# Antibody Fv variants against the naphthalene dioxygenase reductase

The starting design is an antibody Fv set against the strands and neighbouring loops of its target, the FAD-binding domain of the reductase component of naphthalene 1,2-dioxygenase from Pseudomonas putida.

Target: ARIIKGTVVAVESPTHDIRRLRVRLSKPFEFSPGQYATLQFSPEHARPYSMAGLPDDQEMEFHIRKVPGGRVTEYVFEHVREGTSIKLSGPLGTAYLR

Starting design: VH: QVQLVQSGAEVKKPGASVKVSCKGSGYTFTRHAMHWVRQAPGQRLEWIGEIYTYNGFAKYNQKFKGRVTLTVDISASTAYMELSSLRSEDTAVYYCARESDQDTLDIWGQGTLVTVSS VL: DVVMTQSPLSLPVTPGEPASISCRSSQSLLSFHGYNFLNWYLQKPGQSPQLLIYGGSNRDSGVPDRFSGSGSGTDFTLKISRVEAEDVGVYYCMQNLFFPDTFGQGTKVEIK

Here is the predicted structure of the unmutated complex.
Amino acid sequence: ARIIKGTVVAVESPTHDIRRLRVRLSKPFEFSPGQYATLQFSPEHARPYSMAGLPDDQEMEFHIRKVPGGRVTEYVFEHVREGTSIKLSGPLGTAYLR
Amino acid sequence: QVQLVQSGAEVKKPGASVKVSCKGSGYTFTRHAMHWVRQAPGQRLEWIGEIYTYNGFAKYNQKFKGRVTLTVDISASTAYMELSSLRSEDTAVYYCARESDQDTLDIWGQGTLVTVSS
Amino acid sequence: DVVMTQSPLSLPVTPGEPASISCRSSQSLLSFHGYNFLNWYLQKPGQSPQLLIYGGSNRDSGVPDRFSGSGSGTDFTLKISRVEAEDVGVYYCMQNLFFPDTFGQGTKVEIK
């Protein structure tokens, strides 16, 4: 899997328990429907998320639902802002790798 | 052959600006971010910033906030670094470096010496 | 900023002998899936830096297998199993997990 860096360029909250993150990627990132990527928000806070948006887009969109007691999602809600650097690893999803 | 070729050495006075170019060849320019790193005489390498070549988004080391601007000309496969308000401590060799698919700096330009003389 | 500390800063070696360079990070560079965001570069005299090792232990294409990287988290080591004359130069570790990217002081390897 590839390691791609990105920068959060927008943080929106369509509901009280969902963050919509728009992430500007350092390079184009190709994926297939049903695939996901692991987002690392900090050395200790990484989780897989389904990819939204178009494969050739300059930005990738992720929807993060806050999970009570969820270390990663609570970190995202508390610390992830515009300008936050992240690492993205993928694409993943074995149903489409064959 | 993948390579980065930088513009030639520059001698500048304090307070001036310098713009260094970095032309990439042998690869798809928009598929790789470009980084800039400098090295003052006898000192360690210092990261200046990066630019996402396919969309022009740039990030800068806060140490250079307000004095550095990174740009690209996609049609020329060329990245630029402009550093303003030069001082003697900005005397250094300035490198461009390509970001690999493993998030490393795998190809470096030959370096551009910028001398700021008082 | 994450501080990268190398030792030794100067390393005279006899050709054919091993060399070992230490790099310590002020913050853990270990990410999910066991990947370390730690890279090693060599800057030969009068040349640009060149990538040797990425991810703590992966050799870049074309790098001789006498170079190996090891370690995890905060402590990393670059080893040269048998130093050759062409290996002289300054070795830098570099982290690319935390913004901004930062380099160690460098370790000058030279033939004694």

All structures and binding effects here are computed, not measured, and may be mistaken. Numbering is sequential along each chain; binder residues carry VH or VL, and unprefixed residues are the target's.

VH lays the aromatic rings of CDR-H2 along R24 to P28 and pairs acidic side chains with K5, K27 and K87. VL covers I3, T38, P43, A46 and K87. Each mutant is built on and compared with the reference, the best design so far.

## VH around K5 and the R24 to P28 stretch

VH E99T replaces a glutamate that forms salt bridges with K5 and K27 and a hydrogen bond with S26. Predicted binding strength seems level with the reference, which stays. Threonine makes no lasting contact. Perhaps the lost bonds barely repay the cost of taking their charges out of water.

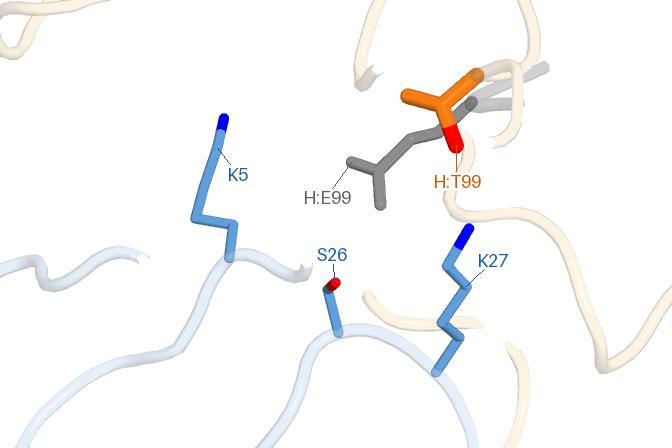
VH E99T beside K5, S26 and K27, with the old side chain gray, the new one orange and target residues blue. In every panel, a dashed line is a polar contact in that particular model; the text follows the consensus of the predictions, so the two can differ.

Next is VH Y52Q/K59R/Q102Y. The tyrosine rests on K5, R24, L25 and S26 and hydrogen-bonds to T7, the lysine bonds to T7 and S85, and the glutamine grazes I3. The combination is predicted to hurt binding badly and is dropped. The mutant cannot be placed reliably on the target, so contacts offer no explanation.

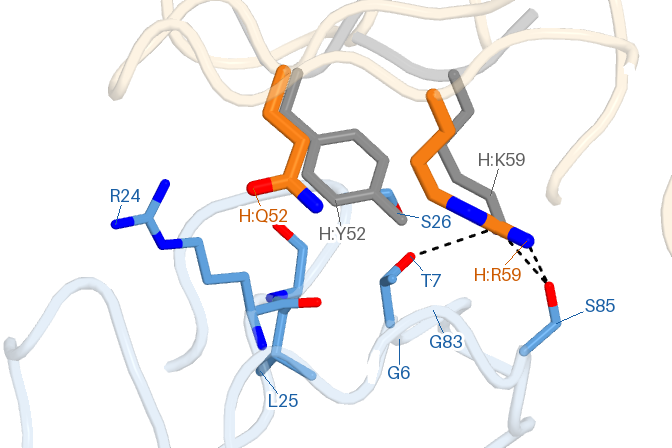
VH Y52Q/K59R with T7, R24, L25, S26 and S85.

VH Y54E/N55Q comes with VL L97D. The tyrosine bonds to the L25 and Q58 backbones and lies along S26 to P28, the asparagine meets R24 and Q58, and the leucine touches P43. The modelled outcome is a greatly destabilized complex, and the reference stands. No dependable placement emerges. Trading packing surfaces for charges may be costly, though no swap is isolated.

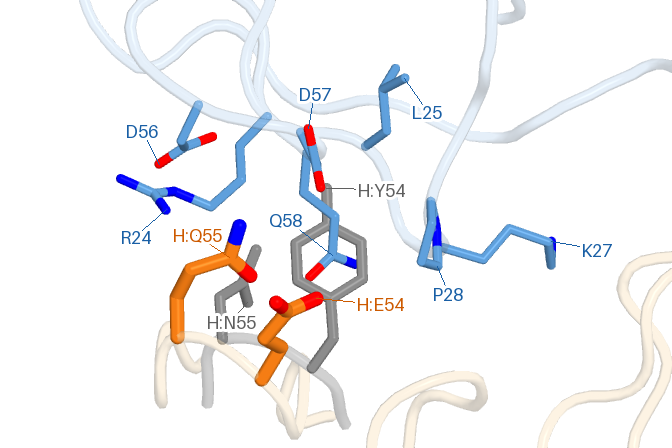
VH Y54E/N55Q with R24, L25, K27, P28 and Q58.

## CDR-L1 near Q40

VL S31G removes a side chain that only brushes Q40 and P43. Predicted binding seems far stronger, and this mutant becomes the reference. Glycine touches just as little, but VL F32 now reaches K87 and L88, and VL H33 hydrogen-bonds to S89. Glycine's backbone freedom probably lets the loop seat these neighbours better.

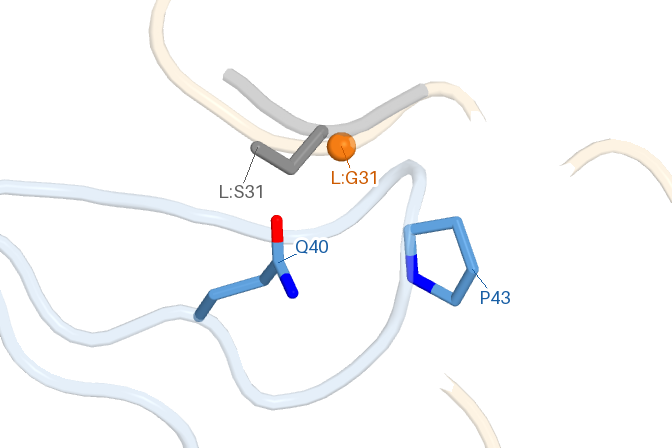
VL S31G beside Q40 and P43.

## CDR-H2 and the surrounding loops

VH Y52Q/Y54E with VL G31H changes the tyrosines covering T7, R24 to P28 and Q58, plus the glycine near Q40 and P43. Together the swaps are expected to hurt binding severely, and none is kept. The binding geometry is uncertain; lost aromatic packing and a stiffer CDR-L1 are both plausible causes.

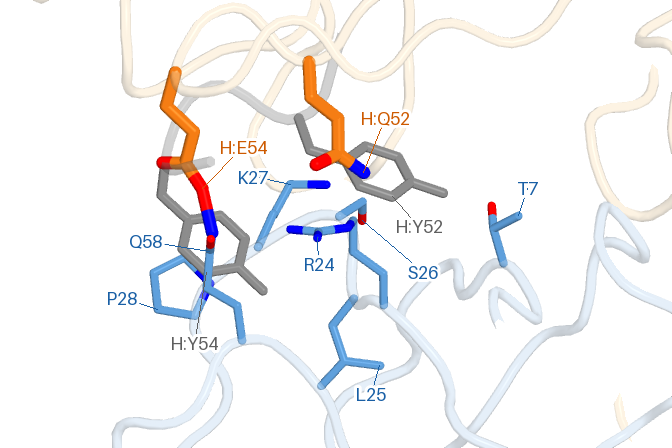
VH Y52Q/Y54E with T7, R24 to P28 and Q58.

In VH Y54K/K59H with VL F37W, the outgoing tyrosine spans L25 to P28 and Q58, the lysine bonds to T7 and S85, and the phenylalanine sits on I3 and K87. The predicted outcome is strong destabilization, so the reference is retained. Again there is no trustworthy structure, though a lysine placed near K27 might be repelled.

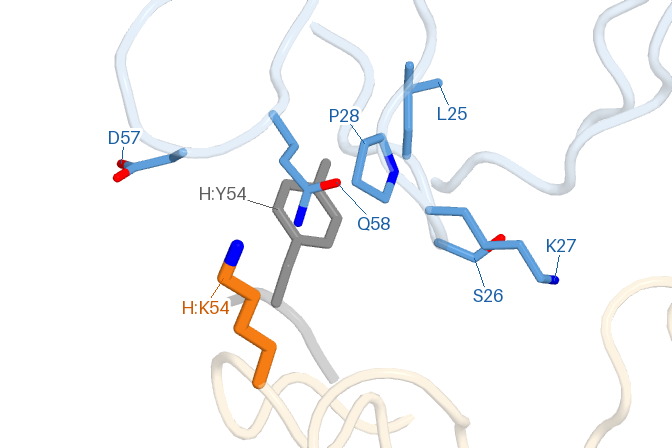
VH Y54K with L25 to P28, D57 and Q58.

VH Y52G/S100N with VL F99E replaces the tyrosine contacting T7 and R24 to S26, a serine whose backbone bonds to K27, and a phenylalanine skimming S85. Computed binding strength seems higher, and all three swaps enter the reference.

Glycine hardly reaches S26, asparagine keeps the backbone bond, and glutamate hydrogen-bonds to S85. VH A33 settles on S26, while VH N55 and VH Q102 bond to the backbones of L25 and A1, respectively. Some packing on R24 and T7 goes, as does the VH D101 salt bridge to K27. Removing the ring may let VH reseat, but credit belongs to the set. Evidently VH Y52 is dispensable in this setting.

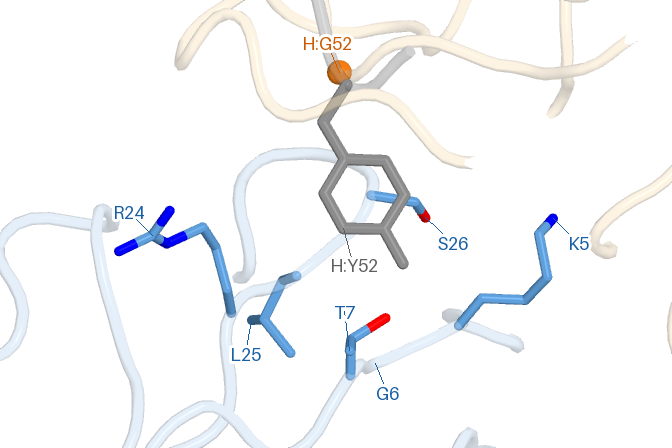
VH Y52G with K5 to T7 and R24 to S26.

Consider VH R31I/K59N with VL L97E. The arginine pairs with E30 but lies near the like-charged R2, the lysine bonds to T7 and S85, and the leucine rests on P43. This mutant is predicted to hurt binding and is set aside. Isoleucine meets P28, asparagine holds only T7, and glutamate keeps P43 while bonding to Q40. K5 gains VL E99 as a partner but loses VH E99 and VH D103. The lost polar contacts may outweigh the new ones.

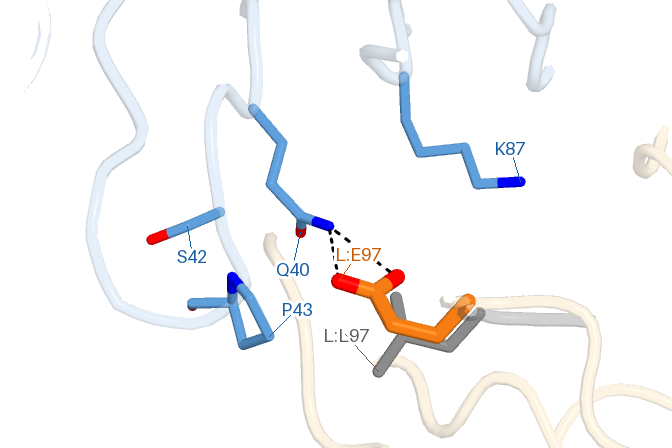
VL L97E with Q40, S42, P43 and K87.

VH F57Y adds a hydroxyl to the ring lying over T7, V9 and R24. The modelled complex is about as stable as before, so phenylalanine stays. Tyrosine retains T7 and R24 but leaves V9; VH A33 loses S26, and VL H33 bonds to T38. These small changes probably cancel.

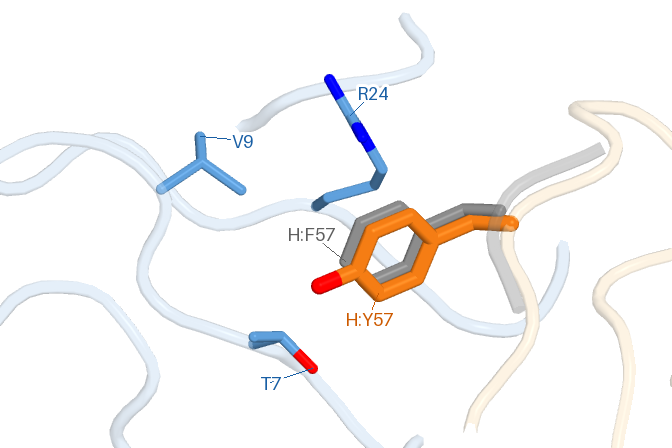
VH F57Y with T7, V9 and R24.

## CDR-L3 and CDR-H3, from A1 to K87

VL L30I/Y35Q/N96S alters a leucine at the edge of P43, a tyrosine on I3, and an asparagine whose backbone bonds to K87. Predicted strength seems level with the reference, which is kept. Isoleucine stays peripheral, glutamine only grazes I3, and VL E99 loses its S85 bond. Serine preserves the K87 bond, presumably because it needs only the main chain.

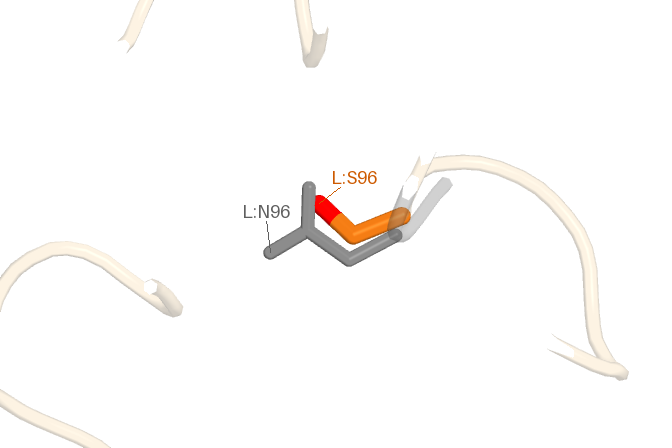
VL N96S, with no target residue near enough to draw.

VH E99D shortens the acid that engages K5, S26 and K27. It is not expected to change binding appreciably and is not adopted. Aspartate holds only K27, and K5 exchanges VH D103 for VL E99. Since threonine is also tolerated, this position's salt bridges appear to add little net strength.

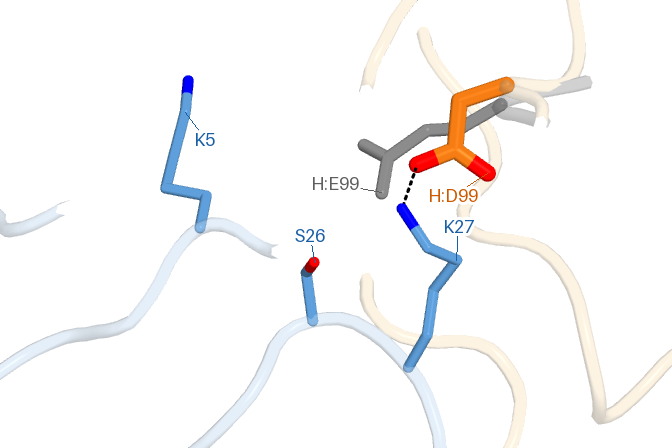
VH E99D with K5, S26 and K27.

VL E99L replaces the glutamate bonded to S85. The computed outcome is essentially unchanged stability, and glutamate remains. Leucine scarcely meets S85, VL H33 gains a bond to T38, and VH A33 leaves S26. The S85 bond therefore seems unlikely to explain the earlier three-swap gain.

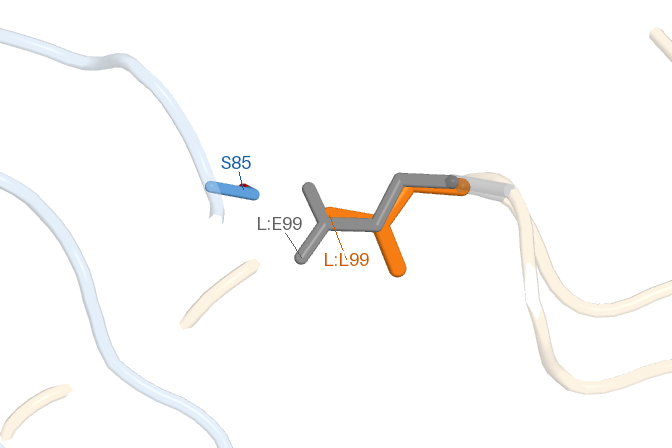
VL E99L beside S85.

VH Q102I removes an amide that bonds to the A1 backbone. Predicted binding seems on a par with the reference, which carries on. Isoleucine makes only glancing contact with A1 and I3. A bond to a possibly mobile chain end may be worth little.

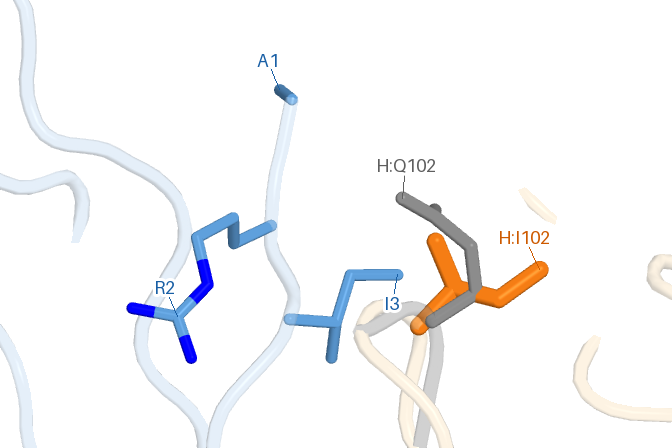
VH Q102I with A1, R2 and I3.

## The rings over T7 and T38

VH F57T with VL F32Y/F37W changes three phenylalanines. VH F57 covers T7, V9 and R24; VL F32 nestles among I3, T38, Q40 and K87 to S89; VL F37 meets I3 and K87. The swaps are predicted to hurt binding greatly and are discarded. Threonine keeps only R24, while tryptophan retains both partners. Tyrosine keeps a backbone bond to Q40 but rests only on T38 and A46, and VL H33 loses its T38 packing. The hydroxyl may fit poorly here, although the missing VH ring could also matter.

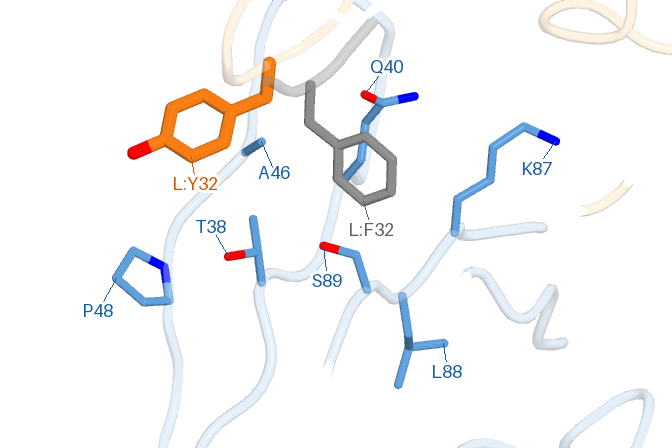
VL F32Y with T38, Q40, A46 and K87 to S89.

VH F57W with VL F32L/N96Q changes the same rings over T7 and T38, plus the asparagine bonded to K87. The modelled outcome is a much less stable complex, and the reference holds. Tryptophan and glutamine preserve their predecessors' contacts, but leucine loses I3, L88 and S89. VH D103 also gives up its I3 packing and K5 salt bridge. Leucine may underfill the site, though the two enlarged side chains could contribute.

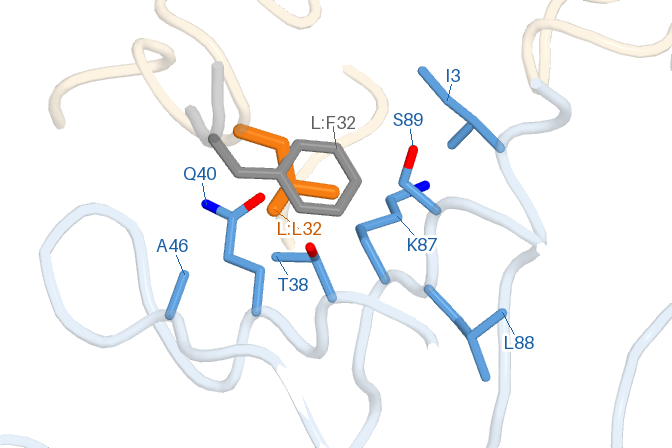
VL F32L with I3, T38, Q40 and K87 to S89.

## The whole interface

The best design carries VH Y52G/S100N and VL S31G/F99E. It is predicted to bind far better than the start, with a confidently modelled interface.

Final design: VH: QVQLVQSGAEVKKPGASVKVSCKGSGYTFTRHAMHWVRQAPGQRLEWIGEIGTYNGFAKYNQKFKGRVTLTVDISASTAYMELSSLRSEDTAVYYCARENDQDTLDIWGQGTLVTVSS VL: DVVMTQSPLSLPVTPGEPASISCRSSQSLLGFHGYNFLNWYLQKPGQSPQLLIYGGSNRDSGVPDRFSGSGSGTDFTLKISRVEAEDVGVYYCMQNLFEPDTFGQGTKVEIK

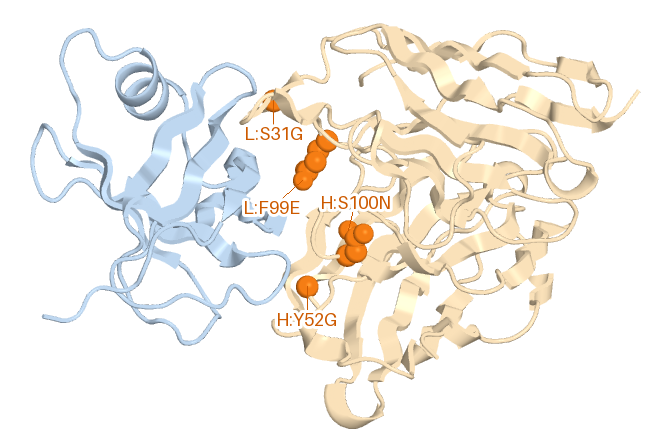
The final complex, with the target pale blue, the binder pale orange and side chains that differ from the start as orange spheres.

The predictions favor aromatic packing: VL F32 among I3, T38 and K87 to S89, VH Y54 along S26 to P28, and phenylalanine or tyrosine at VH position 57. Glycine at VL position 31 gives the only gain traced to a single swap. Acids at VH E50, VH D101 and VH D103 complement the basic patch of R2, K5 and K87, while VH K59 bonds to T7 and S85. VH E99, VH Q102 and VL E99 tolerate the single swaps tried.

The predictions argue against charging VH position 54, replacing VL F32 or VH K59, and putting an acid at VL position 97, though each of these cautions rests on mutants with several swaps.